User: What surface does this nanobody cover on its target, a sigma factor from Paracoccus sp. CPCC 101403?
Target: MDESVLACVPGLLKHARGFQLDEERAEDLVATTLTWAIDHVDQFDPRFGIENWLVFITDMLACEVLGKPTPAP
Starting nanobody: QVQLQESGGGLEQAGDSLRLSCAASGLTVSDSSMGWFRQAPGKEREFVAYILYNRDRGYYTNSVKGRFTISRDNAKNTVYLQMNSLKPEDTAVYYCARNYDPPGIFNEEGYDYWGQGTQVTVSS

The predicted pose of the binder on its target:
């Protein structure tokens, strides 16, 4: 995970705040997203795109861990 | 006893729209994460779209983003794939499937139930 992933972090933080989380919790969600992505990088499909994949992971984790619906687009 | 049954496929012209349906029995669509895959002749089955259980947001492969929309109708226990602005490269057999393993949404192995498939053919 390198420059492409790091470039997504500001957008992921903005997205995570959409779950009505304080800054600490939003940062924790993004950190967990990145850890999960690294652990499952062999499952990444480039045709999906790295940013979309990280957003999906964030939504999945928020849904499973926090019990919250994904933010409306 | 779980069954997924796709319908709505057909022959279309480039630029047309088509809606595929995936009627489920033996499972509850609102409690299931679901995906659409497609397989063109001579190619491996590929991921198209995904919807998380109990949510309305869809996720898409880049080639269909902005053109295809996955949705569900919980009252009808059905998942849909609305396909707009069809292209000849969208020609494939389309399959719906239930995801059982969230890490594996892009690969067939992450899905435990599959429909029989419905053919979509797009002429230029």

Model: It covers a largely helical face with exposed aromatics, including target W36, F48, W53 and F56, bordered by charged R47 and D59. The binder meets it with CDR2, CDR3 and some framework residues. Numbering runs sequentially along each chain rather than by an antibody scheme. All structures and binding effects here are computed, not measured.

User: Each candidate mutates the best design so far, the incumbent. What does R57→K do in the binder's CDR2?

Model: It is predicted to improve binding and becomes the incumbent. Both side chains are positive and form a salt bridge with target D59, so the contacts don't explain lysine's advantage.

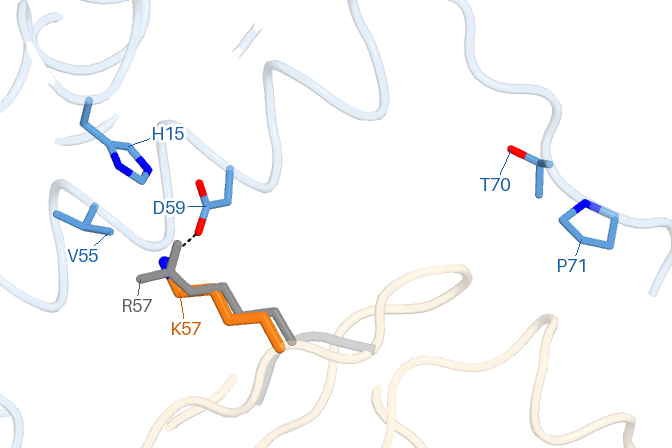
R57→K near target D59, with the old side chain gray, the new one orange and target residues blue. Here and below, any dashes link polar atoms that lie close in one sampled model; the text goes by what most predictions agree on, which may be fewer bonds.

User: And F106→I in CDR3?

Model: The predicted effect is strongly negative. Phenylalanine nestles against target F44, D45, F48 and W53, while isoleucine keeps only D45 and F48. This aromatic cluster seems to need a ring's reach and flat face.

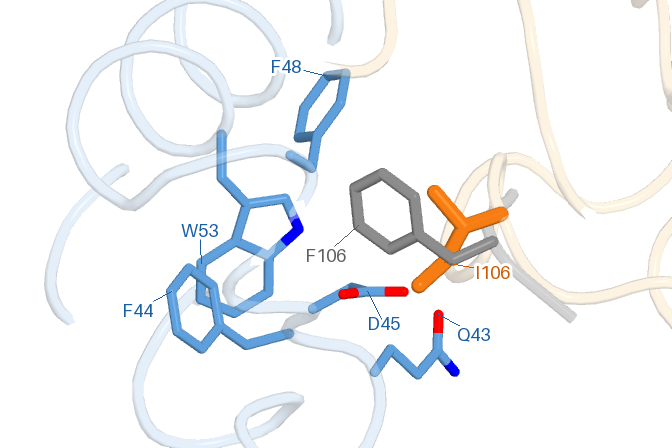
F106→I beside target F44, D45, F48 and W53.

User: What about Y50→W in CDR2?

Model: It is predicted to bind much more weakly. Either ring rests on target F56, but binder L52 loses its contact with target M60. The bulkier indole may disturb neighboring packing.

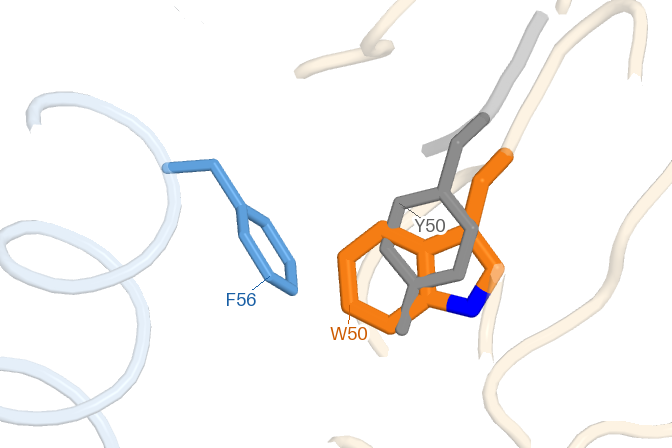
Y50→W beside target F56.

User: How does Y53→Q in CDR2 fare together with F106→I?

Model: The pair is disfavored by the calculation. Binder Y53 gives up a hydrogen bond to target E64, and glutamine only grazes V65 and T70. Isoleucine again misses target F44 and W53. The penalty is milder than for F106→I alone, though the contacts don't show why.

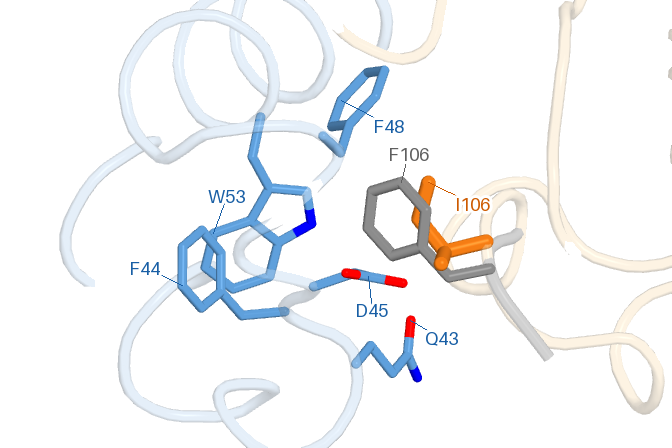
F106→I with target F44, D45, F48 and W53.

User: Suppose Y53→F comes with G104→R in CDR3?

Model: This candidate is expected to be a weaker binder. Without the hydroxyl, residue 53 loses its bond to target E64 and lies against C63 and K68. Arginine leans on target Q43, which glycine hardly reaches. The lost bond may matter, but the two effects aren't separated.

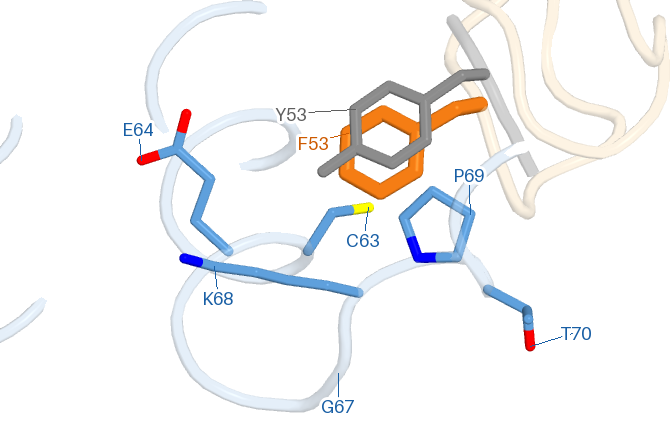
Y53→F near target C63, E64 and K68.

User: And N54→Y in CDR2 with F106→Y?

Model: Together they are predicted to impair binding. Binder N54 only brushes target P69, whereas tyrosine contacts C63 and K68 and hydrogen-bonds to the D59 backbone. However, binder Y106 loses target F44, perhaps because its hydroxyl fits the cluster poorly. Either mutation could be responsible.

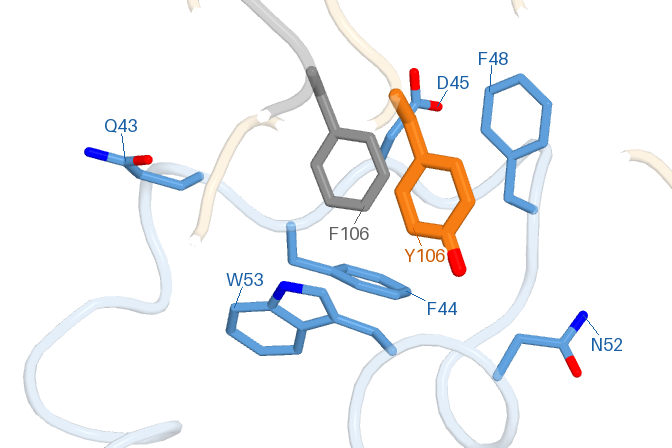
F106→Y among target F44, D45, F48 and W53.

User: What happens with P103→A and G104→R in CDR3?

Model: The candidate is predicted to bind more tightly, and both mutations enter the incumbent. Alanine keeps proline's packing against target W36 and H40, and arginine, like glycine, only skims Q43 here. The loop's flexibility may change, but the contacts give no clear reason, and neither mutation can take the credit alone.

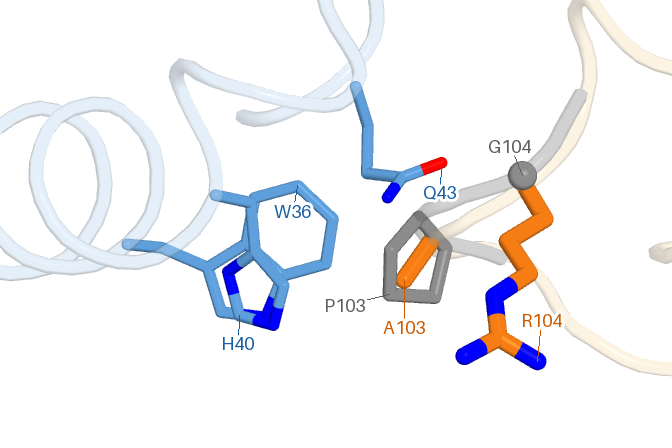
P103→A and G104→R near target W36, H40 and Q43.

User: How about R55→G with D56→N in CDR2?

Model: The predicted effect is strongly positive, making this the incumbent. Binder R55 makes only glancing contact with target F19, D59 and C63, and binder D56 has no steady partner. Afterward, glycine just brushes target T70, while the N56 backbone hydrogen-bonds to it. Binder L52 also gains target T70, and binder N54 gains C63 and a bond to the K68 backbone. Glycine's flexibility may let CDR2 settle against the target's C-terminal loop.

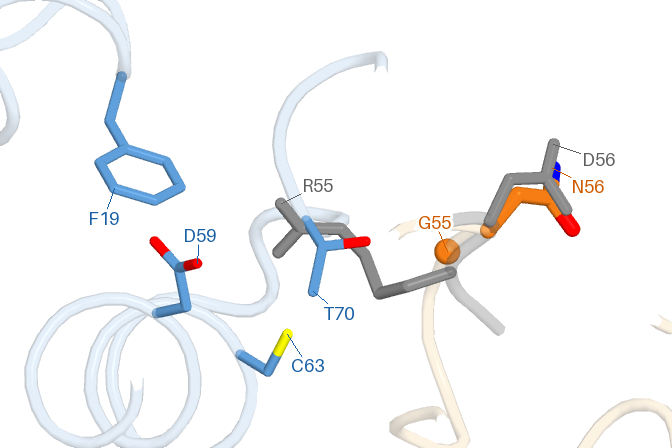
R55→G and D56→N near target F19, D59, C63 and T70.

User: What do Y50→M and A103→M do together?

Model: They are predicted to weaken binding. The methionines keep the old partners, target F56 for position 50 and W36 and H40 for 103, but the binder's K57 backbone loses a bond to target T70. Losing a ring or crowding position 103 could each contribute.

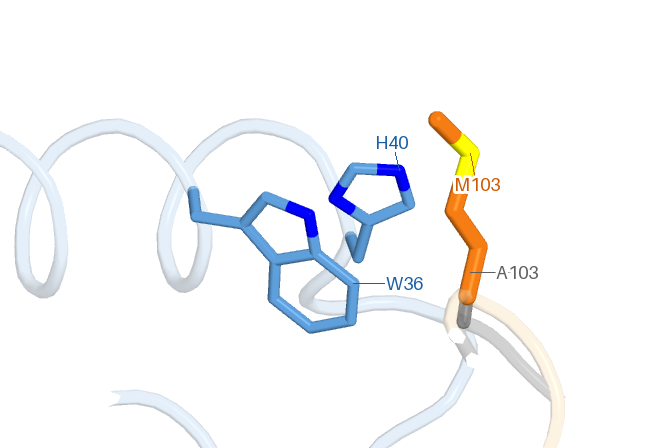
A103→M beside target W36 and H40.

User: And L52→F with Y59→F, both in CDR2?

Model: The calculation strongly disfavors them. Binder F52 keeps leucine's partners, target F56, D59, M60 and T70. Binder F59 still lies on target F48, F56 and D59 and adds V55, but cannot make tyrosine's hydrogen bond to D59. Binder N54 also loses its hold on target P69 and T70. The missing hydroxyl and the added bulk are both plausible causes.

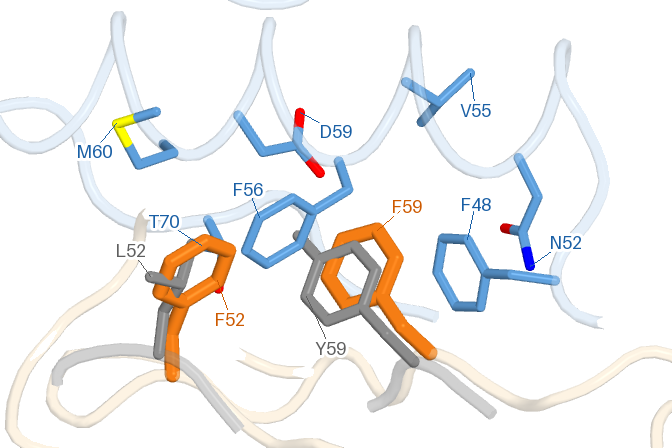
L52→F and Y59→F around target F48, F56, D59 and M60.

User: What about G55→N?

Model: It is expected to be a weaker binder. Asparagine grazes target C63 instead of T70. Binder L52 loses target T70, and binder N54 loses C63 and K68, undoing contacts that arrived with glycine. That suggests this turn fits best without a side chain.

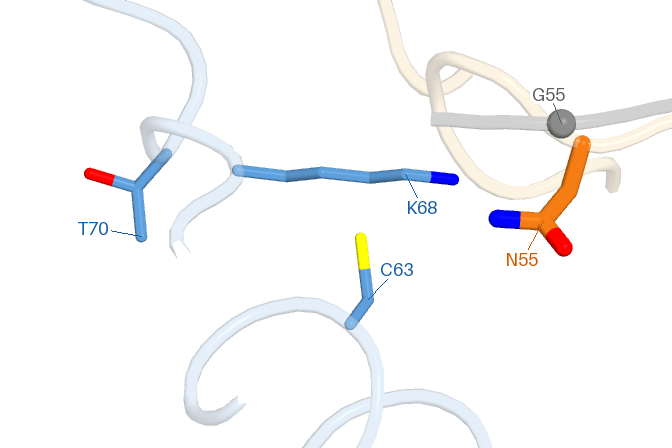
G55→N near target C63, K68 and T70.

User: How do Y53→A and K57→V fare?

Model: They are predicted to impair binding severely. Alanine loses tyrosine's contact with target E64, now a packing contact. Valine touches target T70 but gives up the backbone bond to it and the salt bridge with D59. Binder L52 and N54 lose contacts too, so CDR2 seems to loosen broadly, with the blame undivided.

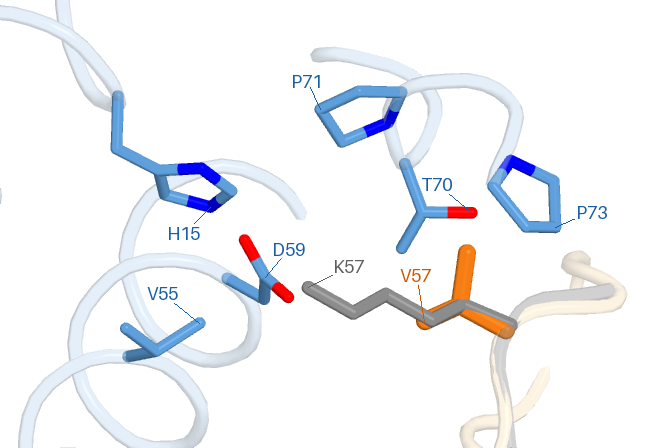
K57→V near target D59 and T70.

User: And A103→L with I105→P in CDR3?

Model: The predicted effect is strongly negative. In the incumbent, binder A103 sits against target W36 and H40, and binder I105 against F56. The candidate has no reliably modelled placement, so its contacts can't be read. Leucine's bulk or proline's backbone constraint might distort the loop.

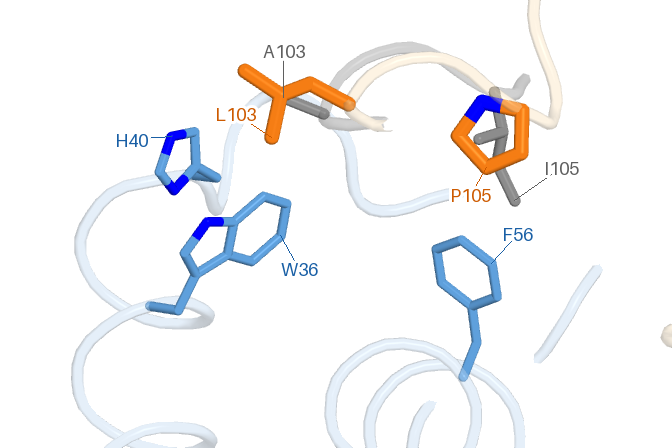
A103→L and I105→P with target W36, H40 and F56.

User: What does Y50→R do?

Model: It is predicted to bind far more weakly. Arginine still touches target F56 and adds a salt bridge with E64, but binder L52 shifts from F56 toward C63 and E64, and binder N54 loses contacts with target P69 and T70. The new charge pair apparently doesn't repay the rearrangement.

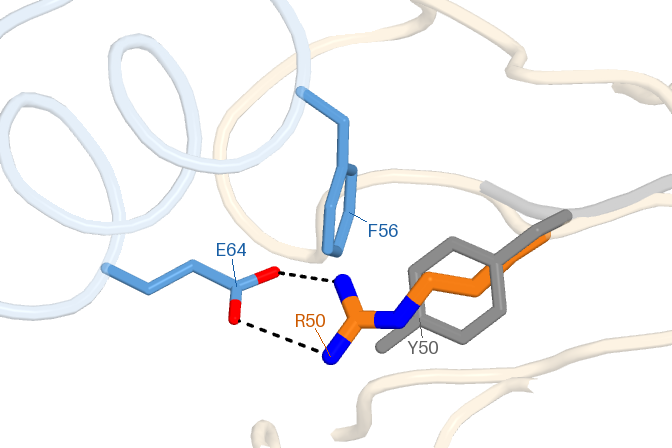
Y50→R with target F56 and E64.

User: And N107→Y in CDR3?

Model: Predicted binding is essentially unchanged, so the incumbent stays. Asparagine hydrogen-bonds to target Q43, while tyrosine packs against it and bonds to the F44 backbone, seemingly an even trade.

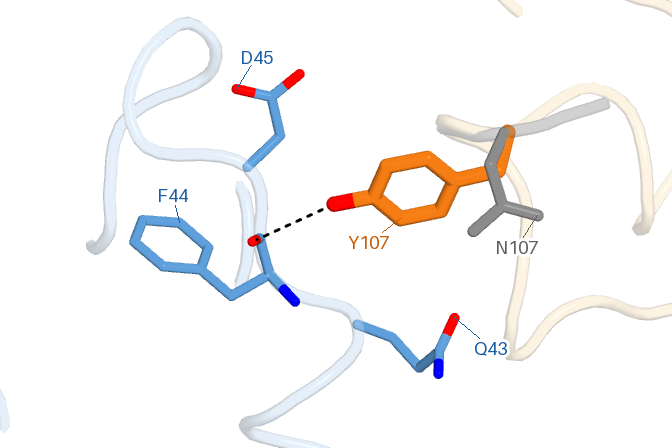
N107→Y near target Q43, F44 and D45.

User: What about reverting with N56→D?

Model: The calculation is about neutral, and asparagine is retained. Both residues bond to target T70 through their backbone, which needs no particular side chain. This points to R55→G as the main source of the earlier paired gain.

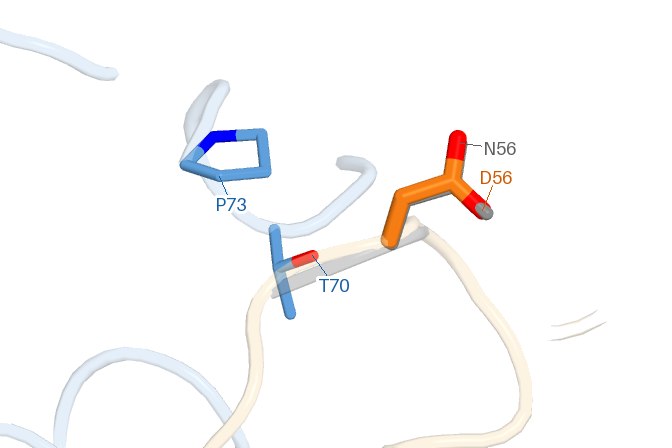
N56→D near target T70 and P73.

User: How does Y59→R fare?

Model: It is expected to be a much weaker binder. Tyrosine spans target F48, F56 and D59 and hydrogen-bonds to D59. With arginine, no dependable complex emerges. A positive charge might seem suited to the aspartate, but it probably cannot replace both ring and hydroxyl.

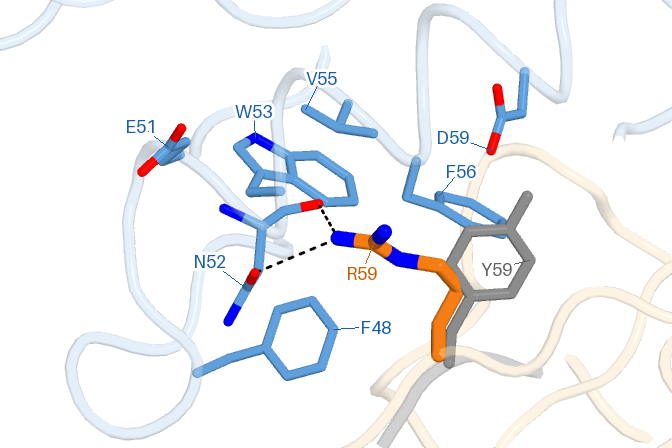
Y59→R with target F48, F56 and D59.

User: And A103→L alone?

Model: It is strongly disfavored by the calculation. Leucine touches target W36 and H40 just as alanine does, so the contact partners don't explain the drop. Limited room is a reasonable inference, consistent with the methionine candidate. Leucine alone could account for the earlier loss with I105→P, leaving proline's effect unknown.

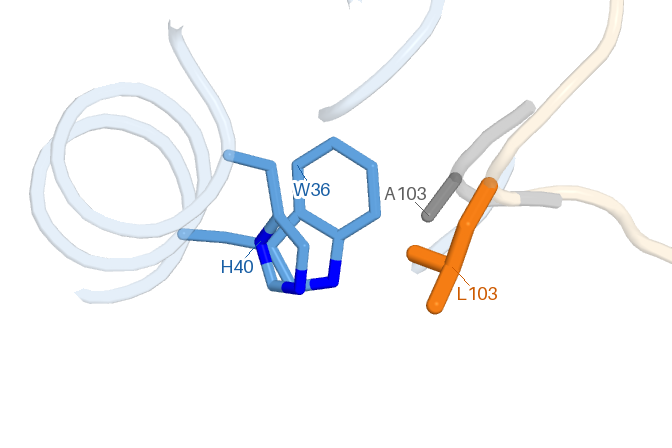
A103→L beside target W36 and H40.

User: Which design comes out best overall?

Model: The incumbent carrying R55→G, D56→N, R57→K, P103→A and G104→R. It is predicted to bind far more tightly than the start, with a confidently modelled interface.
Final nanobody: QVQLQESGGGLEQAGDSLRLSCAASGLTVSDSSMGWFRQAPGKEREFVAYILYNGNKGYYTNSVKGRFTISRDNAKNTVYLQMNSLKPEDTAVYYCARNYDPARIFNEEGYDYWGQGTQVTVSS

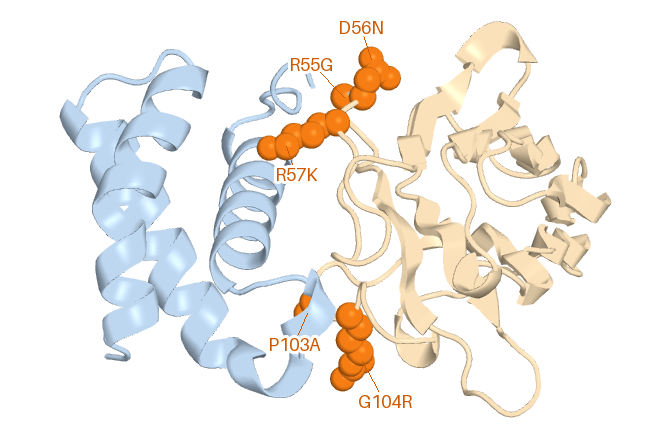
The final complex, with the target pale blue, the binder pale orange and side chains that differ from the start as orange spheres.

User: What does this target want from a binder?

Model: The predictions favor aromatics against its aromatic face: binder F106 in the cluster of target F44, F48 and W53, binder Y50 on target F56, and binder Y59 across target F48 and F56 with its hydroxyl on D59. Lysine at binder 57 pairs with that same aspartate, and glycine at 55 appears to let CDR2 bond to target K68 and T70. Binder 103 suits a compact residue against target W36 and H40.

Binder L52, Y53, N54 and I105 look worth keeping, though they change only in paired mutations. Framework contacts, including binder E46 with target R47 and binder F47 with target F48, persist but are untested. Binder positions 56 and 107 tolerate the alternatives tried.

The calculations argue against bulk at binder 103, a side chain at 55, isoleucine at 106, tryptophan or arginine at 50, and arginine at 59. In these models, a new contact is worth little if the surrounding loop loses its fit.